# Fitting a minibinder to a CarD-like domain

How can a small protein hold on to a surface where nonpolar groups lie among acids, bases and amides? Covering the nonpolar parts is favorable, but any polar group buried with them needs a partner to replace the water it loses. This is the problem posed by a largely helical site on a CarD-like/TRCF RNAP-interacting domain-containing protein from Bacillota. Nothing here is measured in a laboratory: structures and outcomes alike are computed.

Target sequence: MFQPGDFVVYGSSGVCRVIQVGALEGKSADPTRQYYTLQPVFESERIYTPVDSGVFMRPAMTKEQAQAFIRQIPSIGEDLCTERNPATLRIHYEASLQSHQCEELVRLIKGIRHKCRETEKKGRKMGQVDQRYRKKAEGLLHGELAIALGIPLDQVERYIQENMEEAG

Starting binder, 82 residues: GEAEFDASSDSEFDRLERMVEKALRSMIKNGASDDDIVDKVSEAMEFLARLFGGSPNYFEIRRRLIQRIIRIMRRAEARRAQ

Predicted structure:
């Protein structure tokens, strides 16, 4: 059970703050029928969801967990996807986003960045699907890391580069 | 642990994989849009996460399903090109 003040990753909404946990007005039957009020950190609209909704929900990383995760980024592999068909490429990227795992987001981002460098070397433009999904994946990852580390969103990339020192 | 889960998870995964394959083949045969197909796959991946997201082998299970879906899409793409 999450508590007010907790940060969570909720479905495809990314990192949210738990504002309130409480029963809805009216019925006094089972006190275990409760709702979360969630505030997506980077959006204005609140989410009201039953505590047992079945939508994916996990704690956001603590600061210590985010720091340890960042140190391990160099050891995380790439998920390089070379599908030429836009629908097939979208399927691959959506599946990666819906894992709700930061390690998979890093794999995806590394893969797309690799693809981008190779495309630029050949004098070609990055595809719109690749650009869109890189932006989505970076937003989800950097948003959670910003909250966990307590730093502005636009400082996260620099923080990662400065803190993903060699594993050993 | 992992040994106890493997037999049950393999059967459950096989069922999910067959269900997804059947749905995608039907949608492609019936001329479903790319958006509808992507949405269906997104549903399947969310369902996978609900069933197996806490499993120690979740990433391998997820990769297996993604690879299967990609193979189905490649075959459909080849048929459209003919």
């Amino acid at each position: 059970m999450f508590q007010p003040g907790d940060f969570v990753v909720y479905g495809s909404s990314g990192v949210c703050r738990v504002i309130q946990v409480g029963a809805l007005e009216g019925k006094s039957a089972d006190p275990t029928r409760q709702y979360y009020t969630l505030q997506p950190v980077f959006e204005s609209e609140r989410i009201y969801t039953p505590v047992d909704s079945g939508v994916f929900m996990r704690p956001a990383m603590t600061k210590e967990q985010a720091q340890a995760f960042i140190r391990q980024i160099p050891s995380i592999g790439e998920d390089l996807c070379t599908e030429r068909n836009p629908a097939t490429l979208r399927i691959h990227y959506e599946a990666s986003l819906q894992s709700h795992q930061c390690e998979e987001l890093v794999r995806l981002i590394k893969g797309i960045r690799h693809k981008c460098r190779e495309t630029e070397k050949k004098g070609r433009k990055m595809g719109q699907v690749d650009q869109r999904y890189r932006k989505k994946a970076e937003g989800l990852l950097h948003g959670e890391l910003a909250i966990a580390l307590g730093i502005p969103l636009d400082q996260v990339e620099r923080y990662i580069q400065e803190n993903m020192e060699e594993a050993g | 642990g992992e040994a106890e889960f493997d037999a049950s998870s393999d059967s459950e995964f096989d069922r999910l994989e067959r269900m997804v394959e059947k749905a995608l083949r039907s949608m492609i045969k019936n001329g479903a849009s790319d958006d509808d197909i992507v949405d269906k796959v997104s549903e399947a991946m969310e369902f996978l996460a609900r069933l197996f997201g806490g499993s120690p082998n979740y990433f391998e299970i997820r990769r297996r399903l993604i690879q299967r879906i990609i193979r189905i899409m490649r075959r459909a793409e080849a048929r459209r090109a003919q």

The starting binder meets the target with helices 2 and 3. Its V41, I66, I70 and M73 cover the target's T88, I91 and A95, while its D35 and R74 form salt bridges with the target's R90 and E83, respectively. Each trial makes substitutions in the running best, initially this binder, and is compared with it.

## Trial 1: D34L + R63E

Does D34L + R63E affect how the binder binds the target?

Prediction: It seems to, with binding plainly weakened.

Binder D34, on helix 2, rests against target A87, while R63, on helix 3, has no lasting contact. The variant cannot be placed reliably, so its contacts are unknown. Reversing the charge at 63 might repel acidic target groups, but the leucine could equally be responsible. Neither substitution is kept.

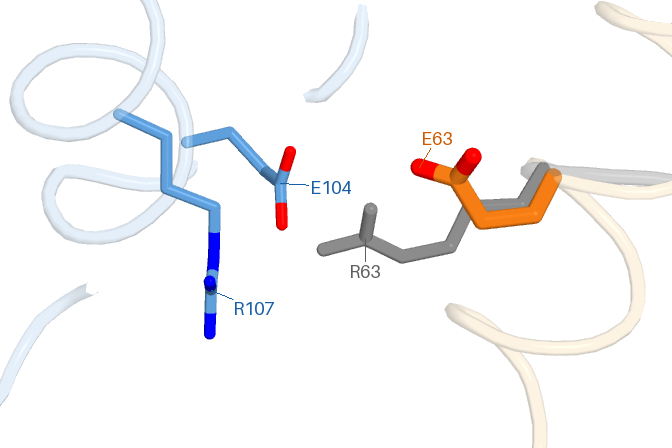
R63E is shown near target E104 and R107, with the variant laid onto the earlier pose, the old side chain gray, the new one orange and target residues blue. Throughout, dashed lines are the polar contacts of just the one model drawn; a bond that most other predictions lack is treated as absent in the text.

## Trial 2: M73W

What binding outcome is expected for M73W relative to the running best?

Prediction: Likely much impaired.

Binder M73, on helix 3, lies against target T88 and I91. Methionine is slender and flexible, whereas tryptophan carries a broad, rigid ring. The model finds no convincing arrangement for the variant, which suggests that the ring does not fit here. M73 stays.

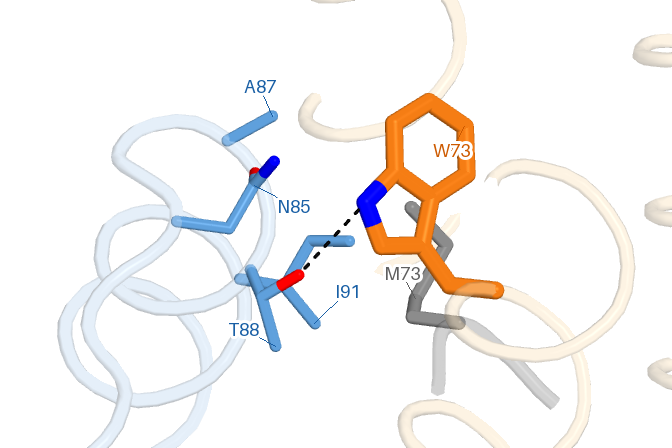
M73W is shown with target N85, A87, T88 and I91.

## Trial 3: E43S + R74N

Is E43S + R74N predicted to lose or gain affinity?

Prediction: Neither gain nor loss.

Binder position 43, on helix 2, makes no persistent contact with either side chain. On helix 3, the salt bridge from R74 to target E83 becomes a hydrogen bond from N74. Binder M73 also loses contact with target T88, and binder E77 no longer sits close to the like charge of E83. A neutral polar partner may suffice for E83, although losses and gains could be cancelling. The running best is unchanged.

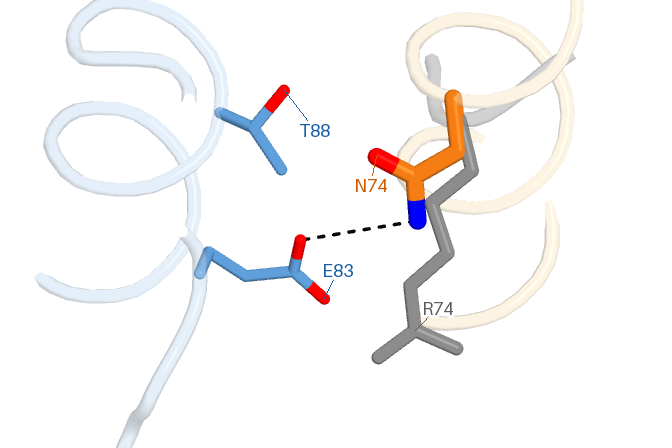
R74N is shown with target E83 and T88.

## Trial 4: E77Q

Does E77Q hurt or help predicted binding?

Prediction: Neither.

Binder E77, on helix 3, touches target N85 and lies near the negatively charged E83. Glutamine removes that charge pairing and adds a hydrogen bond to N85. The tidier chemistry brings no clear benefit, perhaps because water already screens the two acids. E77 stays.

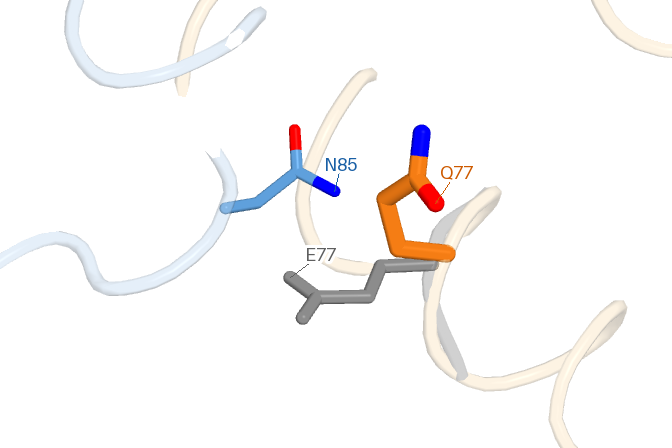
E77Q is shown with target N85.

## Trial 5: R74L

Does R74L affect the binder's hold on the target?

Prediction: It seems to, with binding weakened sharply.

Leucine can offer target E83 neither the salt bridge of binder R74 nor the hydrogen bond seen with asparagine. No dependable pose emerges. Taken with trial 3, this suggests that polarity at 74 matters more than positive charge in this design. R74 stays.

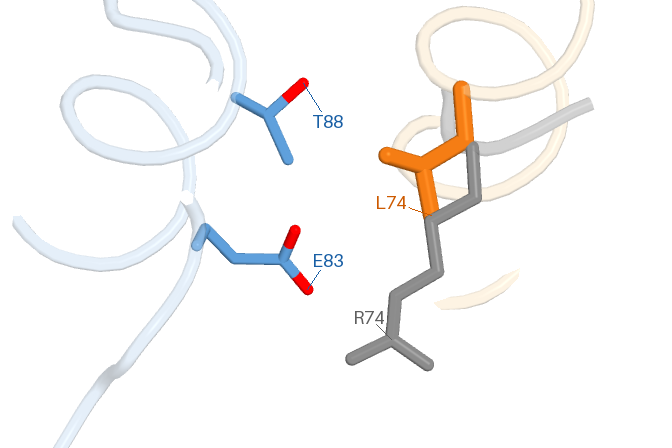
R74L is shown with target E83 and T88.

## Trial 6: V38A + R74A

How is V38A + R74A expected to compare with the running best?

Prediction: Binding is likely much impaired.

Binder V38, on helix 2, leans against target R90, whose long side chain offers some nonpolar surface. Alanine has less to cover it with, and at 74 it cannot partner target E83. The variant's placement is uncertain. Losing polarity at 74 could explain the result alone, so the cost of V38A is unknown. Both are discarded.

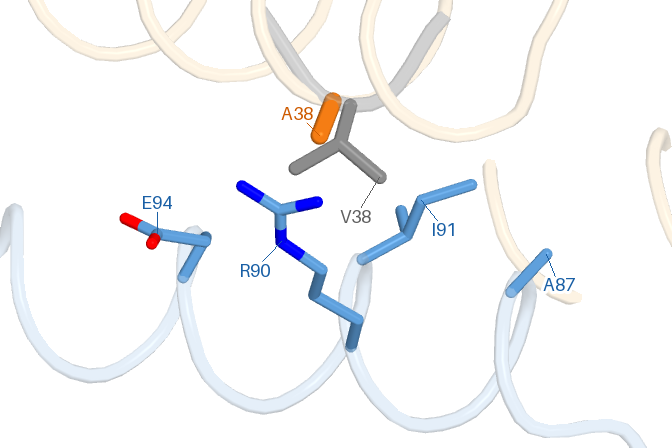
V38A is shown with target A87, R90, I91 and E94.

## Trial 7: R62T + R63E

Should R62T + R63E lose or gain affinity?

Prediction: It loses a great deal of affinity.

Binder R62, on helix 3, hydrogen bonds to the backbone of target A95 and touches S99. Threonine is probably too short to do the same, and the pair also turns two positive charges into one neutral and one negative side chain. The complex cannot be modelled with confidence. R63E appears in trial 1 too, making it a suspect, but neither trial isolates it. Both arginines stay.

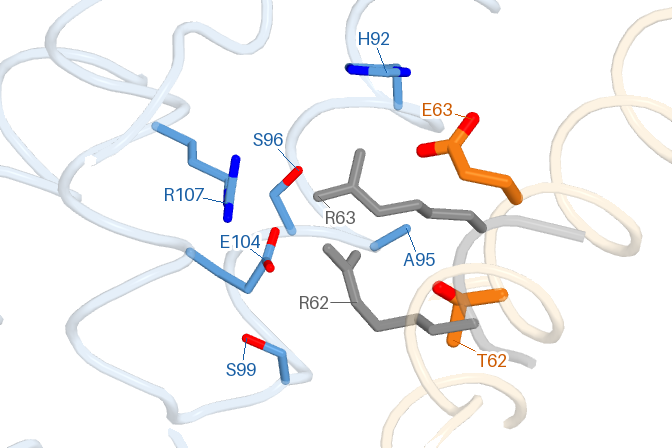
R62T + R63E is shown with target H92, A95, S96, S99, E104 and R107.

## Trial 8: E43N + R62K

Is E43N + R62K expected to hurt or help binding?

Prediction: Neither.

Binder position 43 again stays out of steady contact. K62 only grazes target A95 and S99 and lacks arginine's backbone hydrogen bond. That bond therefore looks dispensable, at least when a long, positive side chain remains. The pair is not carried forward.

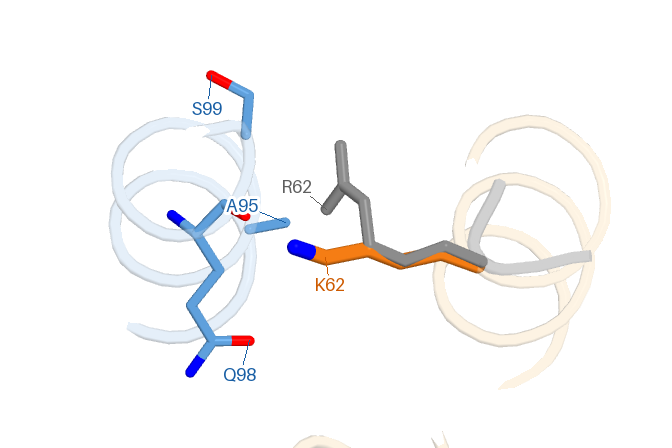
R62K is shown with target A95, Q98 and S99, with the old binder laid onto the new pose.

## Trial 9: A49D

Does A49D affect binding to the target?

Prediction: It seems to, with binding plainly improved.

Binder position 49, on helix 2, has no consistent target contact as either alanine or aspartate, so the contacts do not explain the gain. An indirect electrostatic or structural effect is possible. The variant becomes the running best.

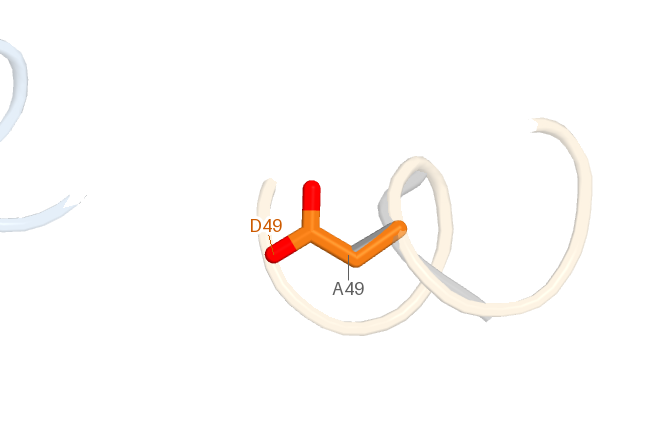
A49D is shown with the old binder laid onto the new pose and no target residue near enough to draw.

## Trial 10: I70L + E77N

What is the expected binding outcome of I70L + E77N?

Prediction: Likely comparable to the running best.

In the running best, binder I70 on helix 3 touches target T88 and I91; leucine keeps only I91. N77 removes the like charge near target E83 and hydrogen bonds to N85 and T88. As in trial 4, added hydrogen bonding at 77 comes without an overall gain, though here it might offset the lost packing. Neither is kept.

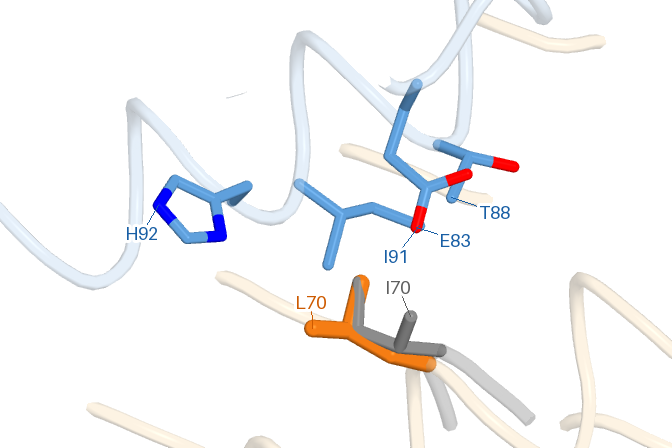
I70L is shown with target E83, T88, I91 and H92.

## Trial 11: F59R + I70E

Does the model have F59R + I70E losing or gaining affinity?

Prediction: It plainly gains affinity.

On helix 3, binder F59 touches target Q101, whereas R59 finds no steady partner. E70 gives up contact with target I91, keeps T88, and both touches and hydrogen bonds to H92, despite lying near the like charge of E83. Binder R62 loses a contact with target Q98. Pairing a carboxylate with histidine is a plausible source of the gain, but R59 could contribute through longer-range attraction. Both enter the running best.

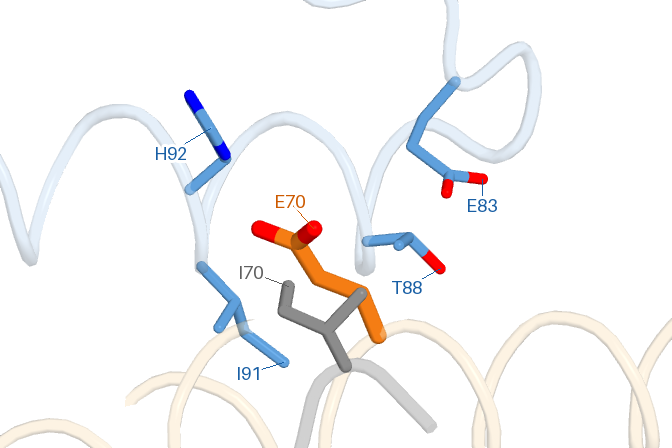
I70E is shown with target E83, T88, I91 and H92.

## Trial 12: E46A + E77R

Does E46A + E77R hurt or help in the model?

Prediction: Neither.

Binder position 46, on helix 2, only brushes target Q98 before and after. At 77, a hydrogen bond from glutamate to target N85 gives way to simple contact from arginine. Even charge reversal appears tolerated there, consistent with a peripheral role. The running best stands.

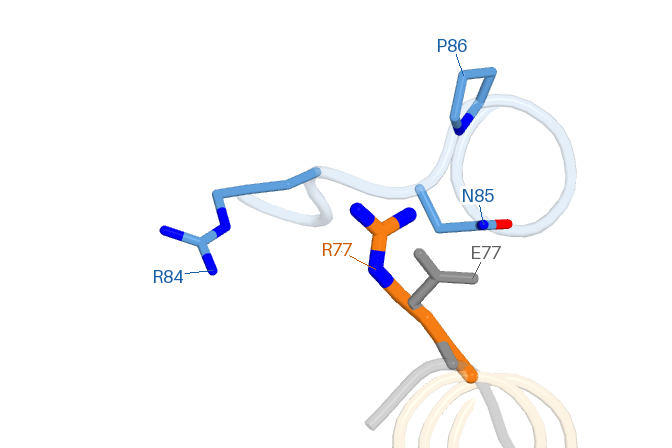
E77R is shown with target R84, N85 and P86.

## Trial 13: M45F + D49A

Does M45F + D49A affect how the two proteins bind?

Prediction: It seems to, with binding greatly improved.

Binder M45 and D49, both on helix 2, make only glancing contact with target Q98. F45 now settles against target A95 and Q98, and A49 against S99. The pose shifts: binder V38 trades target A87 for E94, and binder S42 touches and hydrogen bonds to E94. Binder R62 loses its hydrogen bond to the A95 backbone, and binder E70 loses its packing against H92.

The flat aromatic ring plausibly covers the surface over the small A95, while alanine may allow a close approach to S99. Neither is isolated here, and the opposite substitution at 49 is favorable in trial 9, so the preference there probably depends on its neighbors and the pose. Both are carried forward.

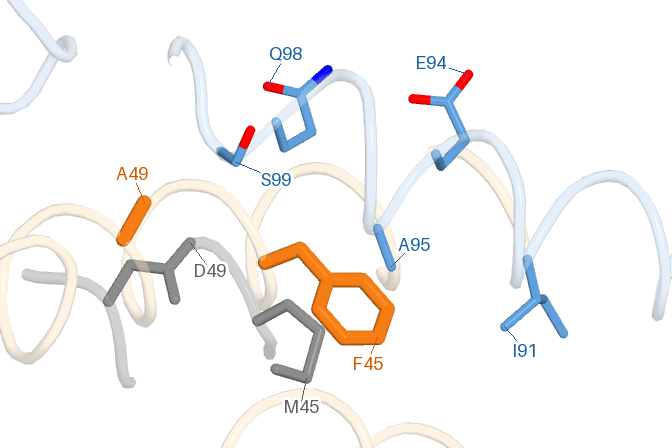
M45F + D49A is shown with target I91, E94, A95, Q98 and S99.

## Trial 14: S42A

How is S42A expected to bind relative to the running best?

Prediction: Likely comparably.

Binder S42, on helix 2, touches target E94 and Q98 and hydrogen bonds to E94. Alanine keeps both contacts without the bond, suggesting that a compact fit matters more than the hydroxyl. S42 stays.

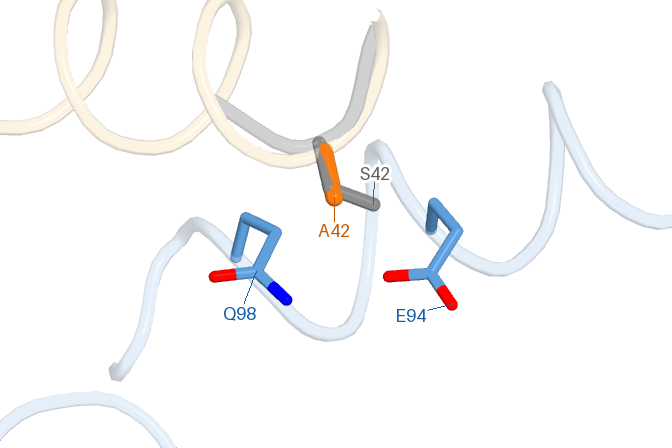
S42A is shown with target E94 and Q98.

## Trial 15: R74K

Is R74K predicted to lose or gain affinity?

Prediction: Neither gain nor loss.

In the current pose, binder R74 no longer holds a steady target contact, and neither does lysine. Binder E70 regains packing against target H92, with no clear benefit. Lysine preserves polarity and charge, so it does not test whether those are still needed. R74 stays.

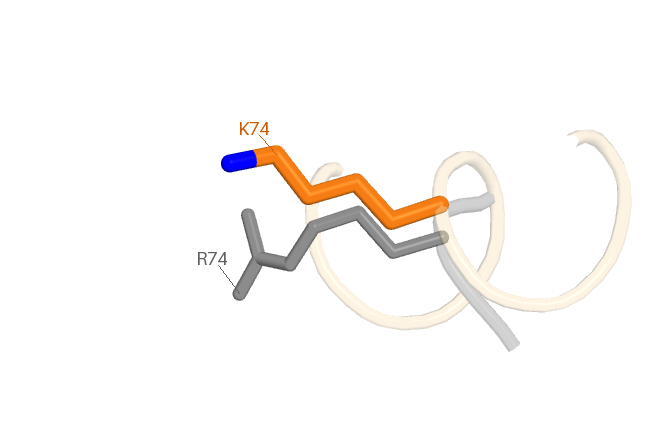
R74K is shown with no target residue near enough to draw.

## The resulting design

The overall best comes from trial 13 and carries M45F + F59R + I70E, with position 49 back at alanine. Its interface is confidently modelled, and it is predicted to bind far better than the start.

Final binder: GEAEFDASSDSEFDRLERMVEKALRSMIKNGASDDDIVDKVSEAFEFLARLFGGSPNYREIRRRLIQRIERIMRRAEARRAQ

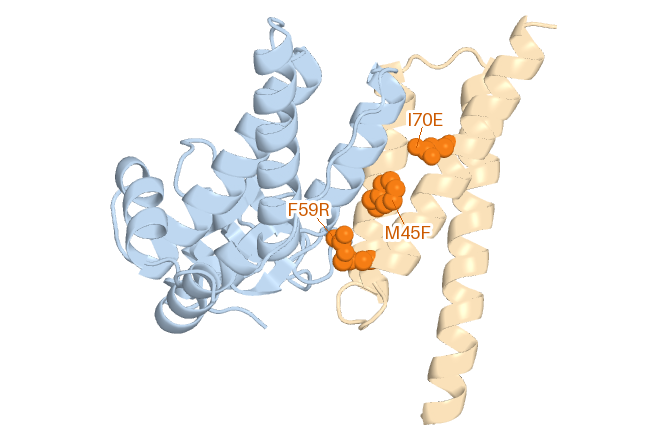
The whole final complex shows the target in pale blue, the binder in pale orange and side chains that differ from the start as orange spheres.

## What this target wants from a binder

The predictions favor a nonpolar center over the target's helical surface. Binder V41 and I69 cover target I91, binder I66 meets H92 and A95, and binder F45 lays its ring against A95 and Q98. Small side chains suit the neighboring positions: serine or alanine at 42 and, alongside F45, alanine at 49.

Around this center, the favored design supplies polar partners. Binder D35 pairs with target R90, and binder E70 hydrogen bonds to target H92. Binder R59 and R62 both form salt bridges with target D79 and E104, although R59 also lies near the positive R107. Binder E46 and R50 hydrogen bond to the target's loop backbone at F56 and G54, respectively. Most of these contacts are not tested individually.

In the starting design, the predictions argue against tryptophan at 73, a nonpolar side chain at 74, and the two combinations containing R63E. Binder positions 43 and 77 appear tolerant, and adding a hydrogen bond at 77 brings no predicted gain. The largest modelled improvement comes with closer packing of helix 2 against target A95, Q98 and S99.